Side-chain edits in a nanobody directed at an Actinoplanes anti-sigma factor antagonist

Target, the anti-sigma factor antagonist (possibly a single domain of it): MRITTRHDDDATRLVLAGDLDMATTAVLDDSVTAVLTTTRPRRLVIDAEGLAFCDSSGIHALMRARDRAQRQGTSFVVANPVGIARRTLEITGLLDVLTTATPPAES

Starting nanobody: EVQLVESGGGVVQPGGSLRLSCVASRIISDSSIFAWYRQTPGNQRDWLATILGGTSTFYADSVKGRFTVSRDNAKNTVYLQMNSLRPEDTALYYCRDLDDFYWGQGTLVTVSS

The two are predicted to dock like this:
Amino acid sequence: MRITTRHDDDATRLVLAGDLDMATTAVLDDSVTAVLTTTRPRRLVIDAEGLAFCDSSGIHALMRARDRAQRQGTSFVVANPVGIARRTLEITGLLDVLTTATPPAES
Amino acid sequence: EVQLVESGGGVVQPGGSLRLSCVASRIISDSSIFAWYRQTPGNQRDWLATILGGTSTFYADSVKGRFTVSRDNAKNTVYLQMNSLRPEDTALYYCRDLDDFYWGQGTLVTVSS
């Protein structure tokens, strides 16, 4: 798992490449932590176009990121899921949850 | 491998209620992701509801407000409470652990007047 961070206006985009599973969820967790504690953007976008694989551990990591962003008032969305990773999100019913942007908090 | 056994199906009038149970053969925890599905003959299984973590629940639009998923980890059981049942809810109902590649036989729900 490799993550490239891009900043644009009031958004931060984490560009994922590779597998999100039990061996690699810490890479995502650490990147989300850095974004939410240092950058504090209005919007956090997880770009999943390069996400090749995602299992239950990966889903939990995405849901943790969503929950942490929401608690801080940061809008969260997963963008561009494709292939096998997209199908995993579909079969669990979580594709719409993760690909619908959460509203940012007013504060 | 987790084996899940669905039960609680039956015949009910429109507007009625049923509670489905899904008993796991292994100890389940908040780290498990469980989902309910249904299938009519000749069609693919449709996703209905997902529970992850202790209390995080998600629903298909067709069942929001009528169905409630819950779990009791002490009993290794996941539940689907179905209220305000309609004839189109007639189907074979399945539960599944996300990481489980096994589908059980399901439990049949028939809603007819």
């Amino acid at each position: 798992m490799r993550i490239t961070t891009r900043h644009d206006d009031d958004a931060t985009r984490l560009v994922l490449a590779g597998d999100l599973d039990m061996a690699t969820t810490a890479v995502l967790d650490d990147s989300v932590t850095a974004v939410l504690t240092t950058t504090r953007p209005r919007r956090l976008v997880i770009d999943a176009e390069g996400l090749a694989f995602c299992d239950s551990s990966g889903i939990h990591a995405l849901m943790r990121a969503r929950d942490r962003a929401q608690r801080q008032g940061t809008s969260f969305v997963v963008a561009n899921p494709v292939g096998i990773a997209r199908r995993t999100l579909e079969i669990t019913g979580l594709l719409d949850v993760l690909t619908t942007a959460t509203p940012p908090a007013e504060s | 491998e987790v084996q899940l056994v669905e039960s609680g199906g039956g015949v009910v009038q429109p507007g009625g209620s049923l509670r489905l149970s899904c008993v796991a053969s292994r100890i389940i925890s908040d780290s498990s992701i469980f989902a309910w599905y249904r299938q009519t003959p000749g069609n693919q299984r449709d996703w209905l509801a997902t529970i992850l973590g202790g209390t995080s629940t998600f629903y298909a639009d067709s069942v929001k407000g009528r169905f409630t998923v819950s779990r009791d980890n002490a009993k290794n059981t996941v539940y689907l409470q179905m209220n305000s049942l309609r004839p189109e809810d007639t189907a074979l109902y399945y539960c599944r652990d996300l990481d489980d590649f096994y589908w059980g036989q399901g439990t049949l729900v028939t809603v007819s007047s």

Residues are numbered sequentially along each chain, without an antibody numbering scheme. All structures and outcomes reflect a model's prediction of the interface, and none was measured in the laboratory.

The site was mostly helical, running from target S56 to R66 and from I91 to V97, with D55 and G93 in loops. In the starting binder, I33 of CDR1, L52 and F58 of CDR2, and L98 of CDR3 packed against it. Binder S31, Y37, W47, T50 and D99 supplied hydrogen bonds. Each variant was compared with the baseline, the best design up to that point.

1. The main point about S31G/I33A is that it weakened the predicted interaction. In CDR1, the backbone of S31 had hydrogen-bonded to target H60, while I33 lay against S56, I59 and H60. The variant could not be placed reliably. Alanine may have been too short to cover that surface, although glycine could also have loosened the loop.

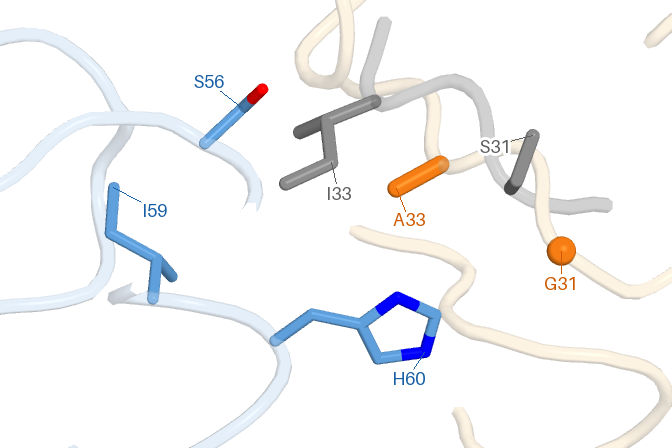
S31G/I33A beside target S56, I59 and H60, with old side chains in gray, new ones in orange and target residues in blue. These views use one predicted model apiece and draw its polar contacts as dashes; only those that persist from model to model count as bonds in the text.

2. Introducing G53R/F58P decreased the predicted affinity. In CDR2, G53 had only grazed target H60, whereas F58 had covered the hydrophobic patch of M63, L94 and V97. No dependable complex emerged. Proline removes both the aromatic ring and a backbone NH, a plausible cost, but arginine's share is unknown.

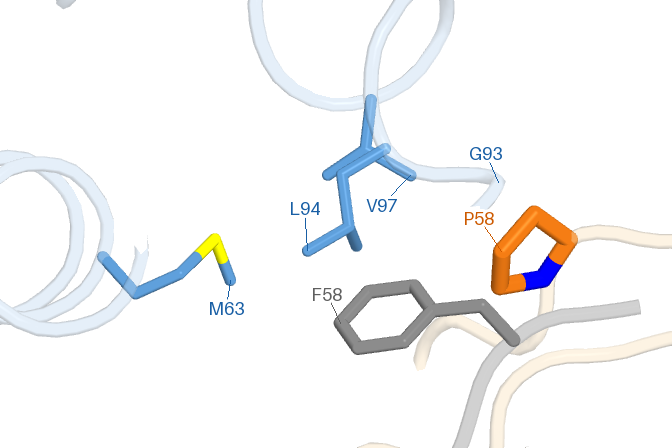
F58P with target M63, G93, L94 and V97.

3. F58L/D99E left the binder's modelled hold much looser, and its position uncertain. Both edits kept the general chemistry but altered the reach. Leucine may have covered target M63, L94 and V97 less fully, and glutamate may have overshot the hydrogen bond from CDR3 to target S56.

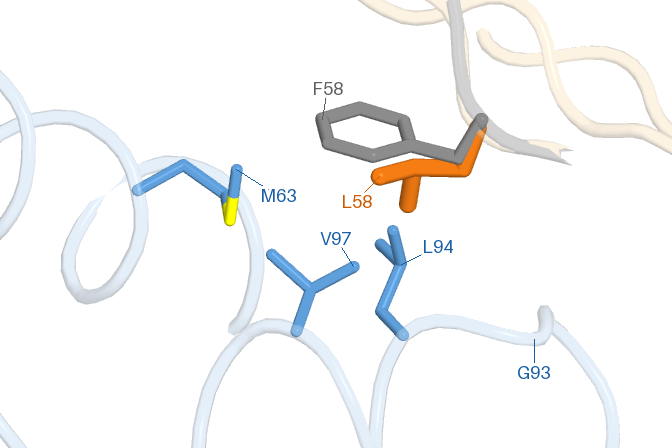
F58L, overlaid on the baseline pose, near target M63, L94 and V97.

4. For S31D/I33M/F58Y, the computed verdict was neutral. D31 kept the backbone hydrogen bond to target H60, M33 lay against S56, I59 and H60, and Y58 covered the same patch as phenylalanine. The site apparently accepted replacements that preserved hydrophobic bulk at 33 and a ring at 58.

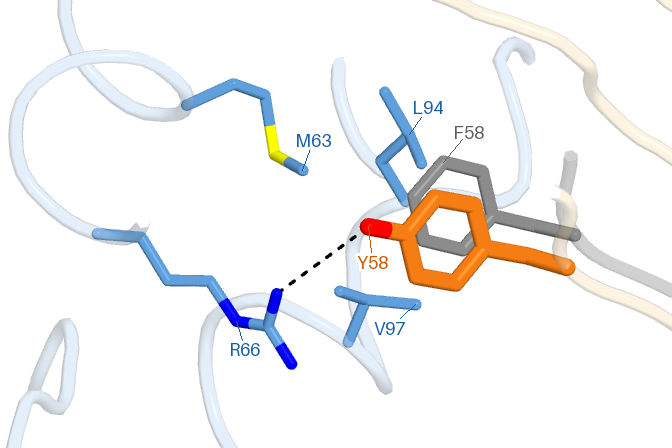
F58Y with target M63, R66, L94 and V97.

5. I33S/T50L/L98M greatly weakened the predicted interaction, leaving no trustworthy arrangement. Serine shortened the hydrophobic side chain facing target I59, leucine removed the hydroxyl that had bonded to the T92 backbone, and methionine reshaped the contact with S56 and T92. Any of these could have contributed.

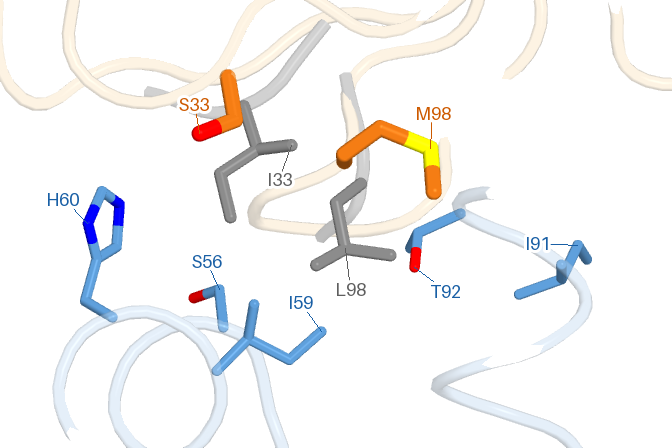
I33S and L98M, overlaid on the baseline pose, near target S56, I59, H60 and T92.

6. Introducing G53P sharply decreased the predicted affinity, and the binder's placement became unreliable. Glycine's marginal contact with target H60 hardly accounts for this. Proline's restricted backbone may instead have distorted CDR2 beside L52.

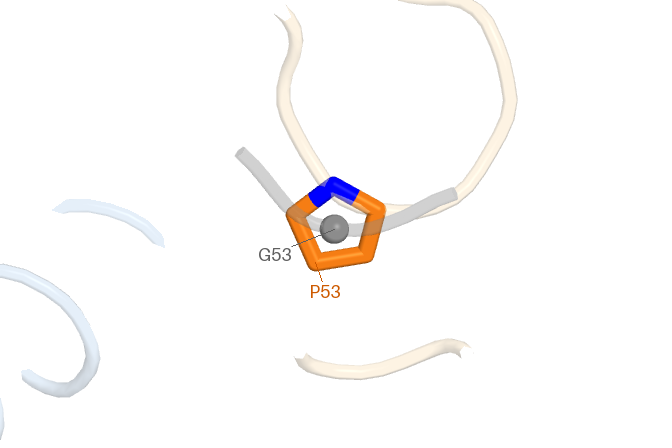
G53P, with no target residue near enough to be drawn.

7. D100S left the modelled hold looser, with no well-defined complex. This CDR3 aspartate had made no consistent contact with the target, so the contacts do not explain the result. An effect on loop shape is possible.

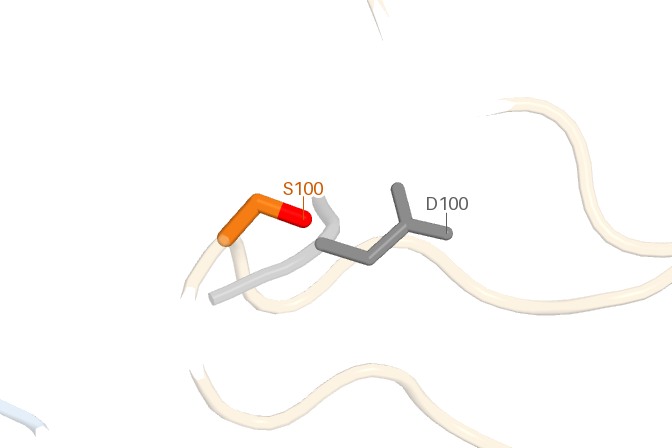
D100S, with no target residue within drawing range.

8. For L52K/F58K, the computed verdict was a large loss, with the binding geometry unresolved. L52 had rested on target H60 and M63, and F58 on M63, L94 and V97. Burying charged amines against this largely nonpolar surface would probably be costly.

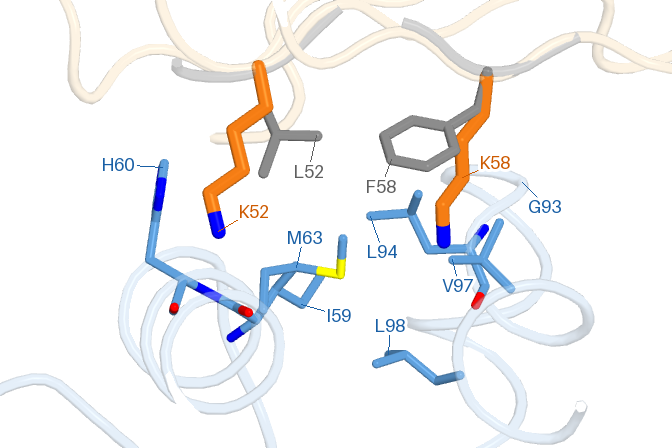
L52K/F58K, overlaid on the baseline pose, near target H60, M63, L94 and V97.

9. I33L/L98A/D99S markedly weakened the predicted interaction and gave no reliable placement. All three original residues had contacted target S56. The edits shifted the branch point at 33, trimmed the packing against T92 and shortened a hydrogen-bonding side chain, and their effects could not be separated.

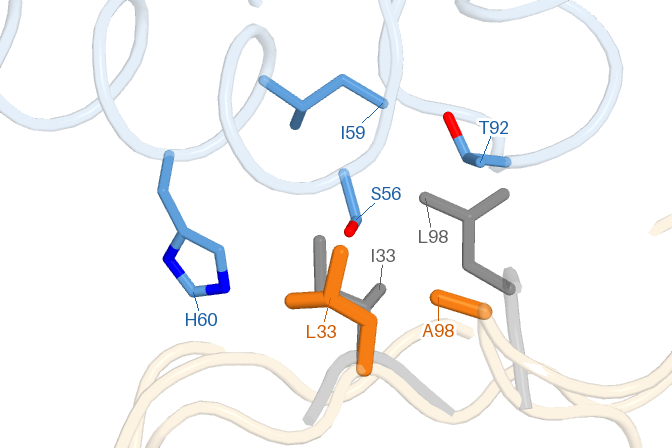
I33L and L98A, overlaid on the baseline pose, near target S56, I59, H60 and T92.

10. Introducing L52D decreased the predicted affinity, leaving the complex uncertain. Aspartate resembles leucine in outline but prefers water, so it was probably a poor partner for the surface formed by target H60 and M63.

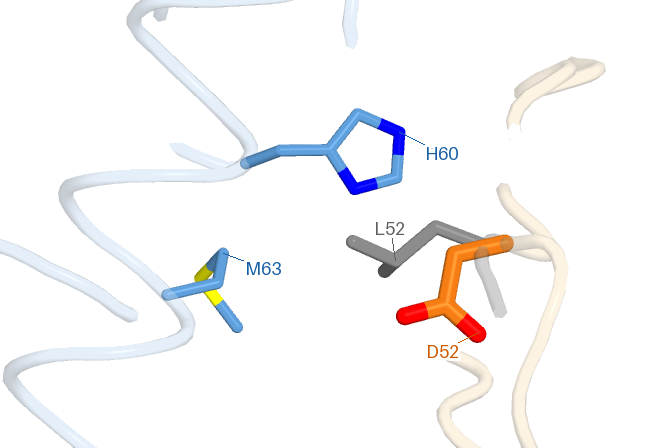
L52D, overlaid on the baseline pose, beside target H60 and M63.

11. L52R left the modelled hold far looser, again without a dependable arrangement. Since either sign of charge had now done poorly here, target H60 and M63 seemed to favor a compact, nonpolar neighbor.

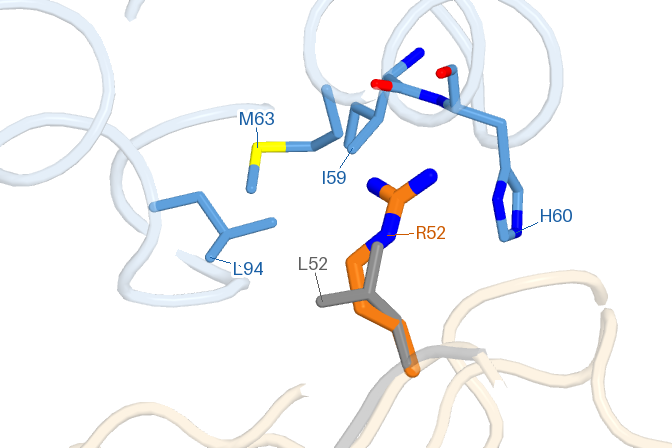
L52R, overlaid on the baseline pose, near target I59, H60, M63 and L94.

12. For I33S/G53Y/R96F, the computed verdict was a large loss, and the binder could not be positioned with confidence. G53 and CDR3 residue R96 had only brushed target H60 and I91, respectively. Serine again removed hydrophobic bulk at 33, although the new rings may also have caused crowding.

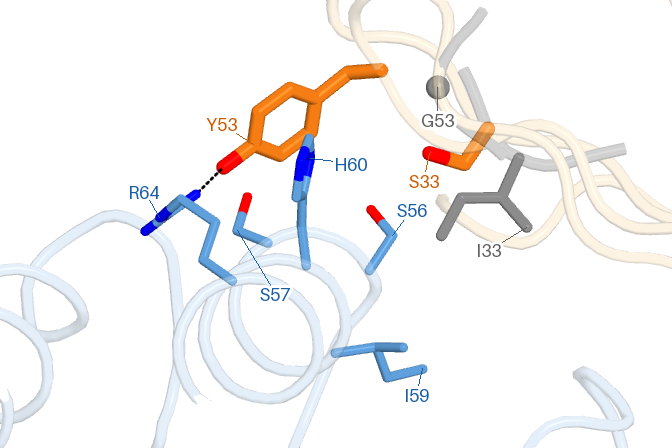
I33S and G53Y with target S56, S57, I59, H60 and R64.

13. The main point about L52I/G53T is that it greatly strengthened the predicted interaction. I52 kept target H60 and M63 and also reached L94, while T53, like glycine, only skimmed H60. Elsewhere, binder D99 gained a hydrogen bond to the S56 backbone. Isoleucine's shape may have fitted the patch better, or the β-branched pair may have steadied CDR2, but neither edit was tested alone. This variant became the baseline.

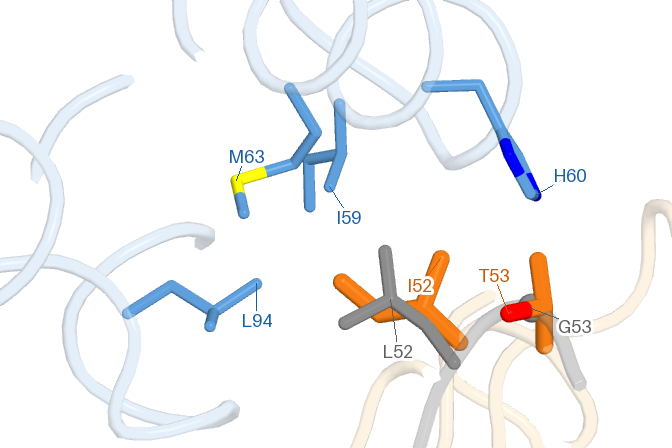
L52I/G53T with target I59, H60, M63 and L94.

14. Introducing R96Y/L98F sharply decreased the predicted affinity, and no reliable complex was found. In the new baseline, binder L98 sat among target S56, I59, T88 and T92, while R96 scarcely met I91. The aromatic rings may have been too bulky for this part of the interface.

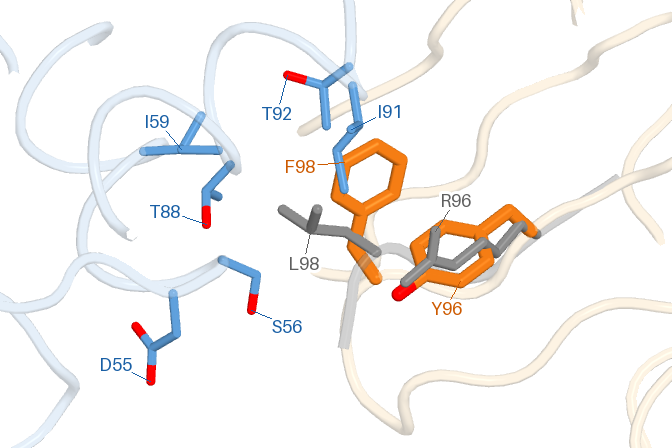
R96Y/L98F, overlaid on the baseline pose, near target S56, I59, T88, I91 and T92.

15. F58Y left the modelled hold about as it was, and was not retained. Tyrosine covered target M63, L94 and V97 as phenylalanine had, suggesting that the ring did the work and the hydroxyl added little.

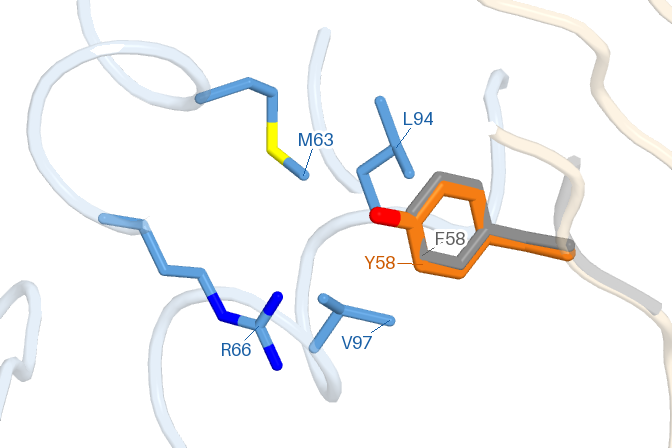
F58Y beside target M63, R66, L94 and V97.

16. For S31M/G54E/F58Y, the computed verdict was a gain. M31 preserved the backbone hydrogen bond to target H60 and added packing against that residue. E54, in CDR2, made no lasting contact, and Y58 covered the usual patch. As F58Y alone had been neutral, methionine was the likeliest contributor, though an indirect effect of glutamate remained possible. All three edits entered the baseline.

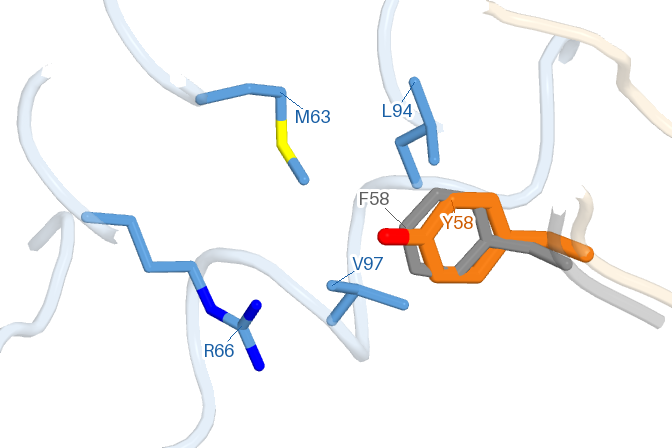
The F58Y edit of this variant with target M63, R66, L94 and V97.

17. L98F greatly weakened the predicted interaction, even though phenylalanine kept target S56, I59, T88 and T92 and added D55. Binder T50 lost its packing on T92, and D99 lost its packing on S56 while moving away from the like-charged D55. The larger ring may have displaced its neighbors, so touching more of the target did not mean fitting it better.

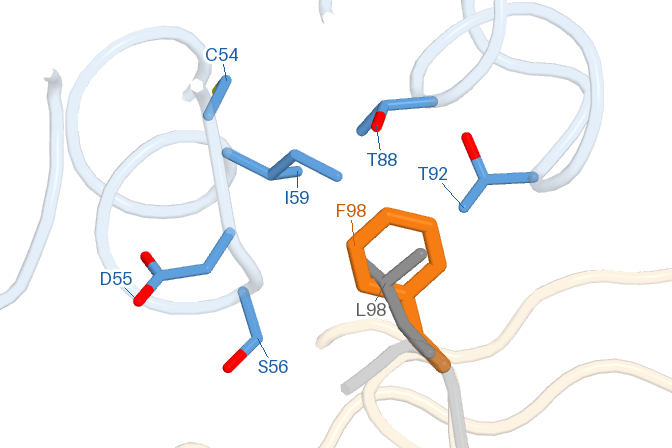
L98F among target C54, D55, S56, I59, T88 and T92.

18. Introducing L98I increased the predicted affinity, and the edit was kept. Isoleucine retained target S56 and T92 but gave up I59 and T88, and binder T50 again lost its packing on T92. These contacts do not explain the gain. A compact, β-branched side chain may have suited CDR3 better while leaving D99 against S56.

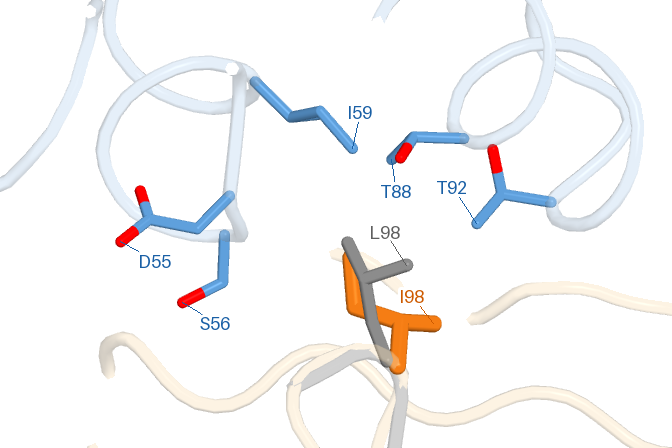
L98I among target D55, S56, I59, T88 and T92.

The best design overall carried S31M/L52I/G53T/G54E/F58Y/L98I. It had a confidently modelled interface and was predicted to bind far better than the starting nanobody.

Final sequence: EVQLVESGGGVVQPGGSLRLSCVASRIISDMSIFAWYRQTPGNQRDWLATIITETSTYYADSVKGRFTVSRDNAKNTVYLQMNSLRPEDTALYYCRDIDDFYWGQGTLVTVSS

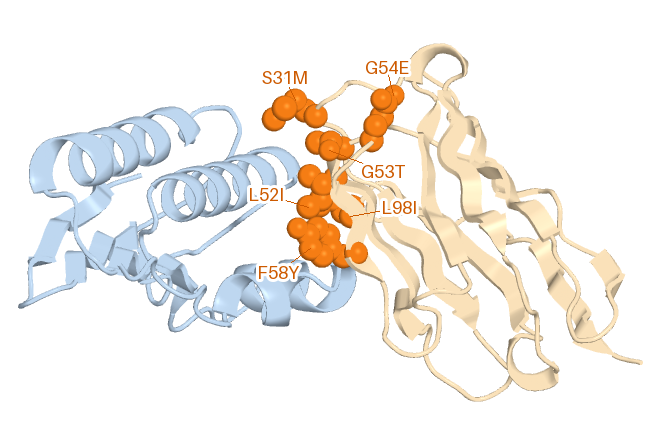
The final complex, with the target in pale blue, the binder in pale orange and side chains that differ from the start as orange spheres.

Against this target, the predictions favored hydrophobic side chains of well-matched size. Target H60, M63, L94 and V97 were best served by isoleucine at binder 52, tested together with T53, and by phenylalanine or tyrosine at 58. Binder 33 appeared to need the bulk of isoleucine or methionine against target S56, I59 and H60, and methionine at 31 added cover over H60. At binder 98, facing target S56 and T92, isoleucine was preferred to leucine.

Hydrogen bonds completed the favored interface: binder Y37 to the backbone of target I91, W47 and T50 to that of T92, the backbone of M31 to H60, and D99 to S56 despite the nearby D55. Framework residues Y37 and W47 were never varied, and T50 and D99 only alongside other edits. The predictions argued against charge at binder 52, proline at 53, phenylalanine at 98 and serine in place of D100. Less directly, since these came in combined edits, they also disfavored small residues at 33 and loss of the ring at 58.